Designing a minibinder against a bacterial JAB domain-containing protein

A helical tyrosine, with an isoleucine and a leucine nearby and charged side chains around them, marked the site on this target, a bacterial JAB domain-containing protein. All structures and outcomes below were computed, and none was tested at the bench.

Target sequence: MNILNNHVKQKIKEHSLNETPRECCGLILDIGGEIEVLRCKNVAKDNKKNFRIDEIDYLNASKRGSIKAYYHSHPHDEVGRFSGADAQVSRAQNIPLIMYSIFHDNFYQLDHE

Starting binder, the first baseline: SADDERLLSEVMEMSRSAADDEELVRRIKARFSARHLAKVRDRILARNPGLKLVIDALVPPALLQQN

Here is the predicted structure of the unmutated complex.
């Protein structure tokens, strides 16, 4: 199942633009065979450069369905690539990490090993 | 360690006394670091597998980057 379809992309774009200049973050869920985008609060201390999904938002999402991916945005003008921190997030949880670059209007996905 | 045993005991007691999973997440978060929880995670889940969603919320992917 393609988790980064056009509907999902549009939802992530909208969330990203609503949160700028802060990073948005959230989850992509499989709820009974349907892919849903769930916005989460970014509770990182420096939420313009980092993301951390609120623990209660994560808990509630995990009760609704299967977490298929994490997403976040890069609102700053950076080359469209994942940071070392992004790579560590994907490997630690064995779940894809999706990044939307606002400046490039592009999606990037880091798969786990 | 004695700290690990205290964490395990207190988490089990909180799981019995908390009204719901949200309260449980908040109480555990207020009491123990995510790093300490990650260290003891397998032991917690061996004693009560029903805590999986609570513990997973407290040891999120982003937290592993703050080592």
């Amino acid at each position: 199942m393609n988790i980064l379809n056009n509907h999902v992309k549009q939802k992530i774009k909208e969330h990203s633009l609503n949160e700028t200049p802060r990073e948005c973050c959230g989850l992509i869920l499989d709820i009974g065979g349907e892919i849903e985008v769930l916005r989460c609060k970014n509770v990182a201390k420096d939420n313009k450069k980092n993301f951390r999904i609120d623990e209660i938002d994560y808990l509630n999402a995990s009760k609704r369905g299967s977490i298929k991916a994490y997403y976040h945005s890069h609102p700053h003008d950076e080359v469209g690539r994942f940071s070392g921190a992004d790579a560590q997030v994907s490997r630690a949880q064995n779940i894809p990490l999706i990044m939307y670059s606002i400046f490039h209007d592009n999606f990037y996905q880091l798969d786990h090993e | 360690s004695a700290d690990d045993e205290r964490l395990l005991s207190e988490v089990m007691e909180m799981s019995r006394s908390a009204a719901d999973d949200e309260e449980l997440v908040r109480r555990i978060k207020a009491r123990f670091s995510a790093r300490h929880l990650a260290k003891v995670r397998d032991r917690i889940l061996a004693r009560n597998p029903g805590l999986k969603l609570v513990i997973d919320a407290l040891v999120p992917p982003a937290l592993l980057q703050q080592n």

The first variant carried Q65E and Q66A. Binder Gln65 had rested on target Gln88, while Gln66 had no steady partner. The prediction was level and the baseline stayed. The pose shifted, leaving Glu65 unpaired and Ala66 grazing target Asn50.

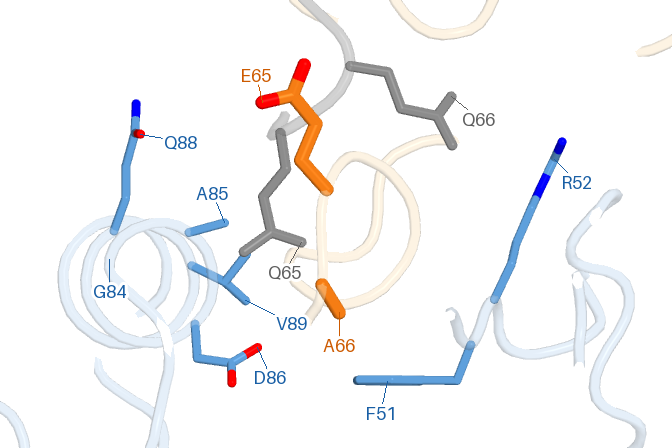
Q65E and Q66A near target Arg52 and Gln88, with old side chains gray, new ones orange and target residues blue. In every panel, a dashed line is a polar contact in that particular model; the text goes by what most predictions agree on, which may be fewer bonds.

V25A, K29N and L53E changed a valine against target Ile56, a lysine salt-bridged to target Glu55, and a leucine skimming target Leu59, Ser62 and Lys63. This variant came out far behind in the prediction. It could not be placed reliably, perhaps because packing and charge pairing were removed together.

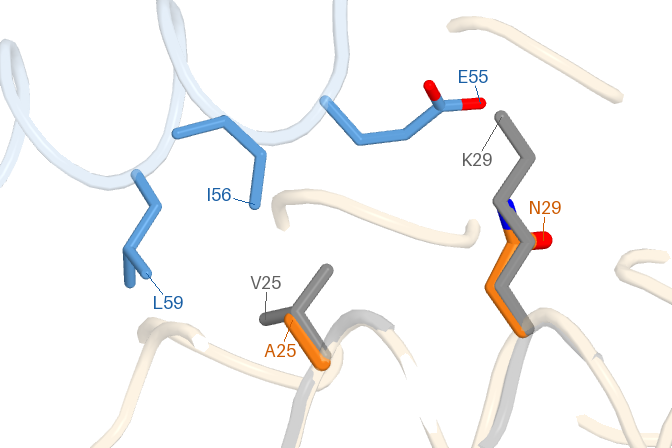
K29N and V25A overlaid on the baseline pose, near target Glu55, Ile56 and Leu59.

L53Y and D56F put aromatics in place of that leucine and an aspartate lying against target Tyr58. The pair underperformed in silico, with no trustworthy pose to explain why.

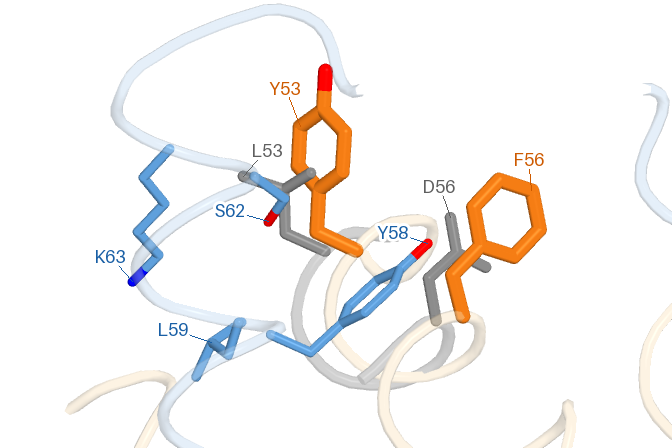
L53Y and D56F near target Tyr58, Leu59 and Lys63.

Next came P60W, Q65E and Q66E. Binder Pro60 had only brushed target Gln93, Gln65 had met target Gln88, and Gln66 was free. The variant came out far ahead in the prediction and became the baseline. In a shifted pose, Trp60 lay against target Tyr58, Val89, Ala92 and Gln93, while Glu65 contacted target Ala44 and Phe51 and salt-bridged Arg52. Binder Leu64 also reached target Tyr70 and Val89. Since Q65E had brought no gain alongside Q66A, the broad indole plausibly set up a pose where glutamate could pair, though no mutation was isolated.

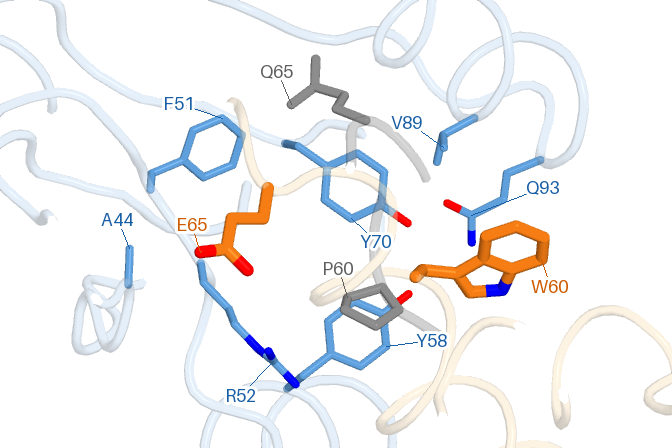
Q65E and P60W near target Arg52, Tyr58 and Val89, with the earlier binder overlaid on the variant's pose.

E13R and E22Y replaced one glutamate with no lasting contact and another that touched target Ile56. Together they outperformed the baseline in silico and were carried forward. Tyr22 spanned target Ile56, Leu59 and Asn60, hydrogen-bonding to the last, and binder Leu64 gained target Leu97. Arg13 found no partner, making the tyrosine the likelier contributor.

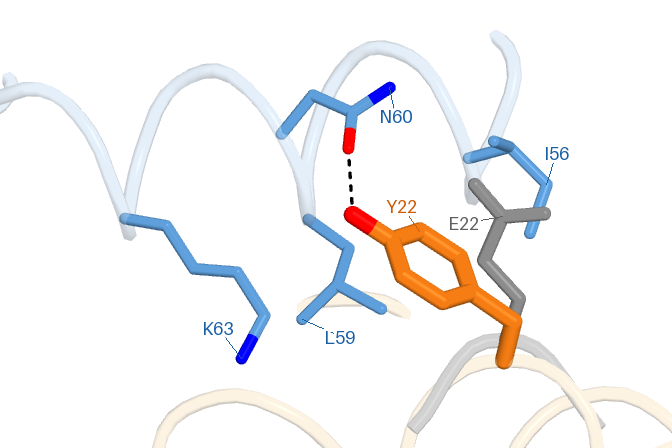
E22Y near target Ile56, Leu59 and Asn60.

L53I, W60K and E65F altered the leucine, now against target Ser62 and Lys63, the tryptophan on target Tyr58 and Val89, and the glutamate paired with target Arg52. The prediction put this variant far behind. Ile53 kept its neighbors, but Lys60 lost target Val89 and Ala92, and Phe65 met only target Ala85. Losing both the ring's surface and the salt bridge probably hurt.

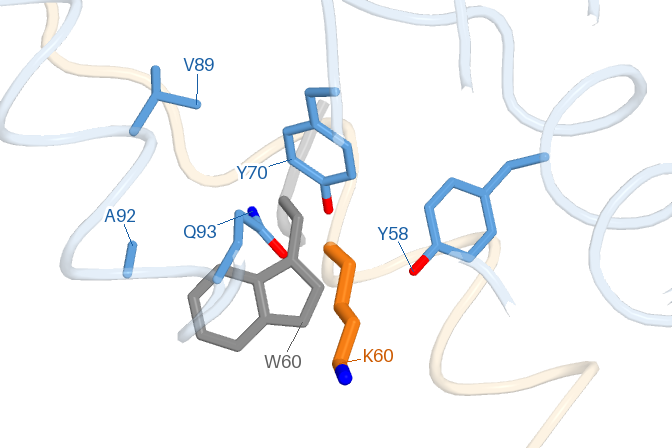
W60K near target Tyr58, Val89 and Ala92.

In V25A, P61I and E65D, the old valine had touched target Glu55 and Ile56, the proline target Ile53 and Tyr58, and the glutamate target Arg52. The variant underperformed heavily in silico. Ala25 made only glancing contact, Ile61 left target Tyr58, and Asp65 had no steady partner, possibly being too short for the salt bridge.

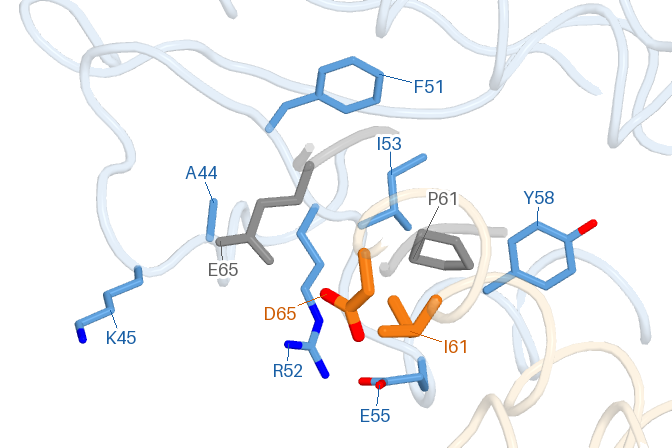
P61I and E65D near target Arg52, Ile53 and Tyr58.

V25I, L53T and P61F revisited that valine and proline, plus the leucine beside target Ser62 and Lys63. The computed result fell far behind. Phe61 reached target Arg52 and Tyr70, but Trp60 lost target Tyr58 and Ile25 moved to target Leu59. The bulkier side chains may have displaced existing packing.

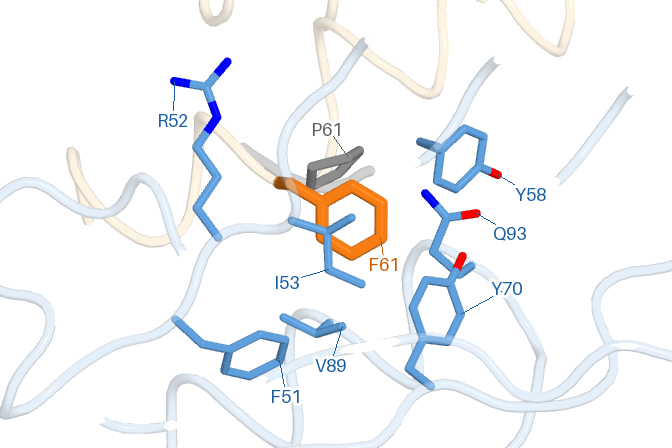
P61F near target Arg52, Tyr58 and Tyr70.

Y22I and L53Q exchanged the tyrosine on target Ile56, Leu59 and Asn60 and the same leucine. This was roughly a tie in silico, so neither was kept. Ile22 held only target Ile56, while Gln53 hydrogen-bonded to target Lys63 and the Ser62 backbone, perhaps offsetting that loss.

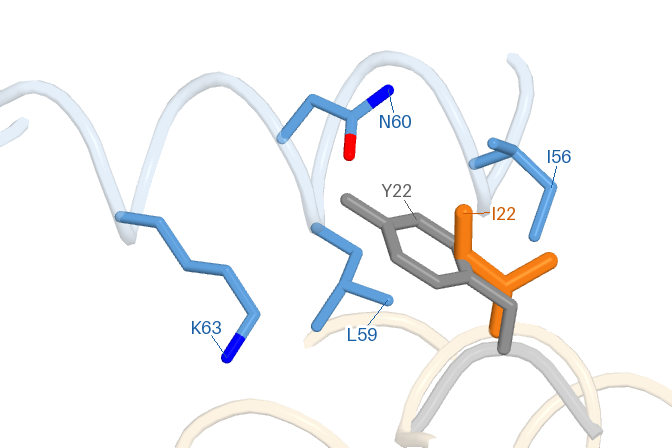
Y22I near target Ile56, Leu59 and Asn60.

Y22E, L53F and L64V changed those two positions again, along with the leucine contacting target Phe51, Tyr70, Val89 and Leu97. The variant came out behind in the prediction. Phe53 kept the old contacts, but Glu22 retained only target Ile56 and Val64 fell short of target Leu97, suggesting a cost from reduced nonpolar coverage.

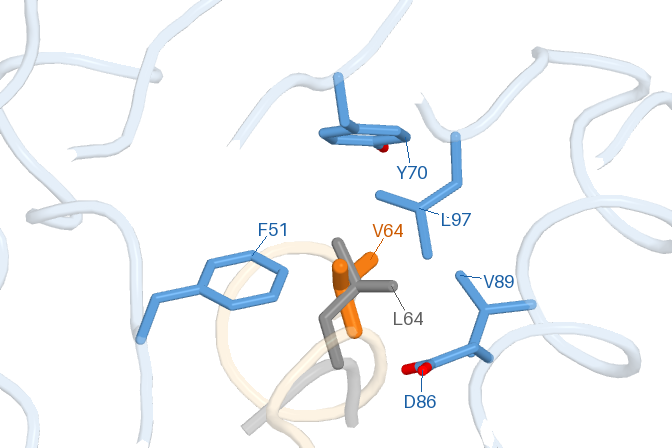
L64V near target Phe51, Tyr70 and Leu97.

L63S and L64A trimmed binder Leu63, which leaned on target Val89, and its neighbor in that nonpolar patch. In silico, they underperformed by a wide margin. The binder shifted, Ala64 lost steady contact, and Ser63 hydrogen-bonded to the target Phe51 backbone. Those bonds apparently could not replace hydrophobic packing.

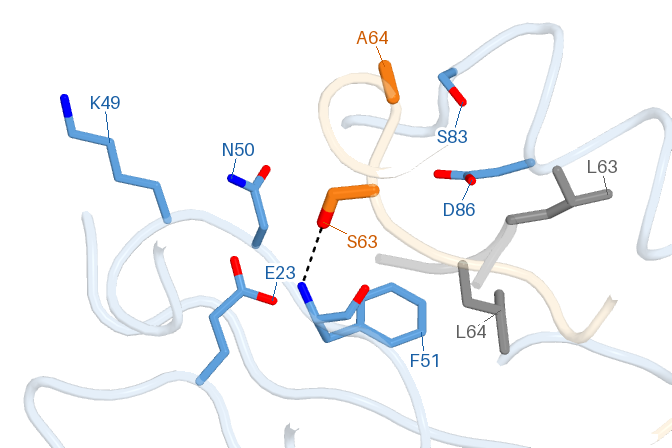
L64A and L63S near target Asn50 and Phe51, with the earlier binder overlaid on the variant's pose.

W60Q and E65W replaced the ring on target Tyr58 and Val89 and the acid paired with target Arg52. The variant landed far behind in the prediction. In an altered pose, Gln60 bonded to the target Ile53 backbone and Trp65 rested on target Arg52. A tryptophan there seemingly could not make up for the lost packing and charge pair.

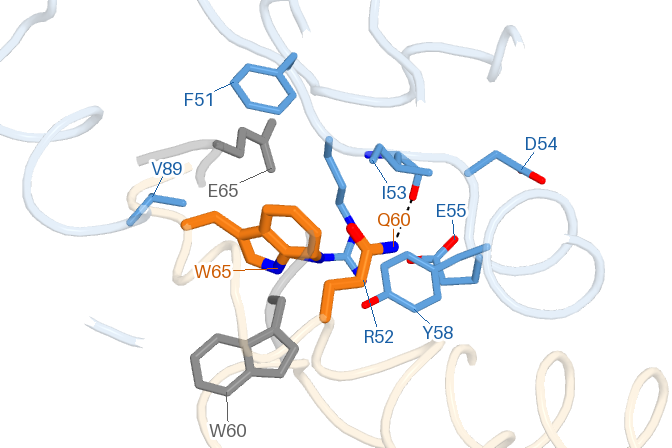
W60Q and E65W near target Arg52, Ile53 and Tyr58.

Y22R, A57G and N67R involved the tyrosine bonded to target Asn60, an alanine against target Tyr58 and Leu59, and a terminal asparagine grazing target Asn50 and Ser83. The set strongly underperformed in silico. Arg67 gained a salt bridge to target Asp86, but Arg22 kept only target Ile56, Gly57 hardly made contact, and Trp60 lost target Tyr58. Glycine may also have loosened the binder's helix.

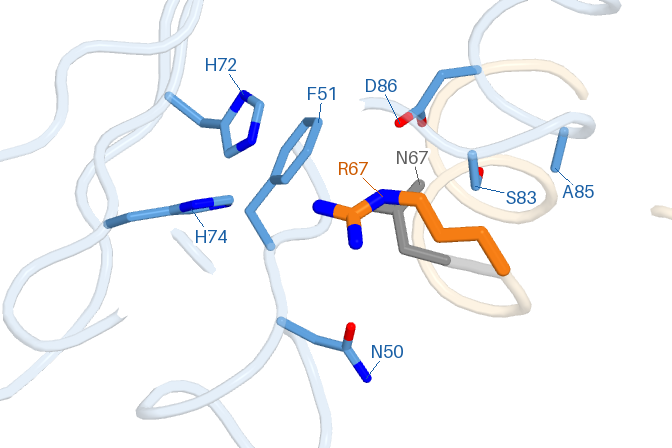
N67R near target Phe51 and Asp86.

W60Y, A62D and N67T changed the tryptophan spanning target Tyr58 and Ala92, an alanine just reaching target Arg52, and that terminal asparagine. The variant finished behind in the prediction. Although Asp62 salt-bridged target Arg52, Tyr60 missed target Ala92 and Leu64 lost target Leu97. The smaller ring probably filled the space less well.

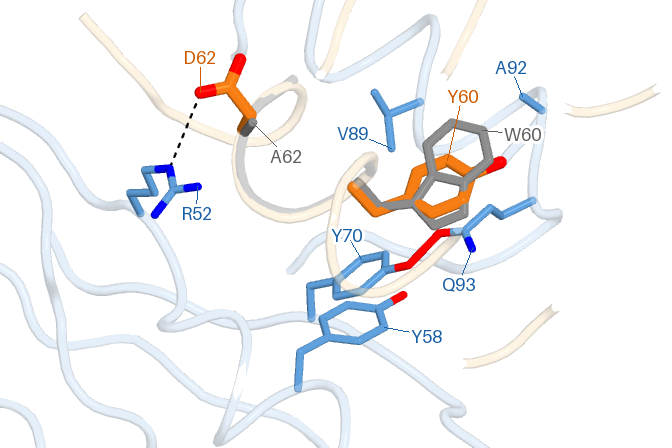
W60Y and A62D near target Arg52, Tyr58 and Ala92.

L53R and L63M swapped one leucine on target Ser62 and Lys63 and another on target Val89. The prediction was essentially unchanged, and the baseline stood. Arg53 hydrogen-bonded to the target Ser62 backbone while Met63 made only light contact, suggesting some tolerance at both positions.

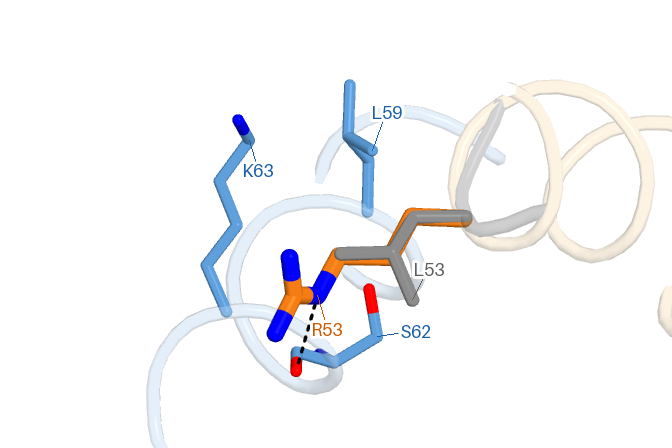
L53R near target Ser62 and Lys63.

A57R, A62W and N67R enlarged the alanine on target Tyr58 and Leu59, the alanine near target Arg52, and the asparagine near target Asn50. This variant came out far behind in silico. No dependable pose emerged, so crowding at binder position 57 was only a guess at the cause.

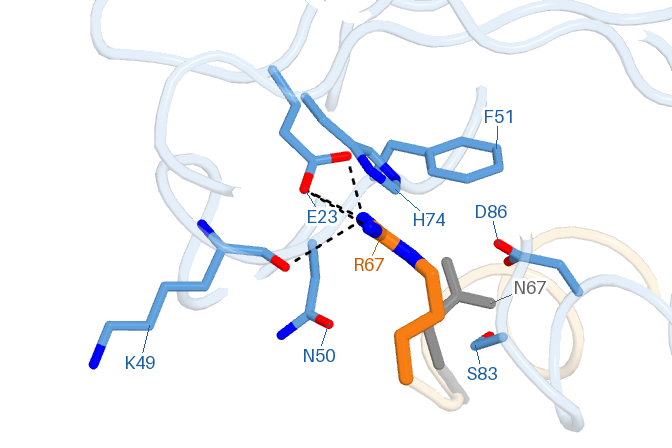
N67R near target Asn50, Phe51 and Asp86.

The best design overall carried E13R, E22Y, P60W, Q65E and Q66E. It came out far ahead of the start in the prediction, with a confidently modelled interface.

Final binder: SADDERLLSEVMRMSRSAADDYELVRRIKARFSARHLAKVRDRILARNPGLKLVIDALVWPALLEEN

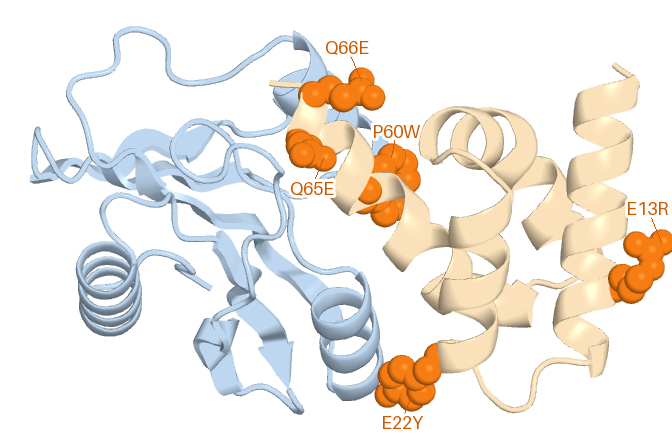
The final complex, with the target pale blue, the binder pale orange and side chains changed from the start as orange spheres.

The predictions favored a hydrophobic center on the binder's fourth helix: Trp60 across target Tyr58, Val89 and Ala92, Leu64 against target Phe51, Tyr70 and Leu97, and compact Ala57 and Pro61 beside target Tyr58. At its edge they favored Glu65, an acid long enough to pair with target Arg52. On the second helix, the preferred design placed Tyr22 and Val25 over target Ile56, with Asp21 and Lys29 complementing target Lys63 and Glu55. Binder position 53 accepted long polar side chains.

Because mutations came in groups, the warnings were inferences. The predictions disfavored variants that shrank binder positions 60 or 64, replaced Glu65, or altered Val25, Ala57 or Pro61, even when new hydrogen bonds or salt bridges appeared elsewhere.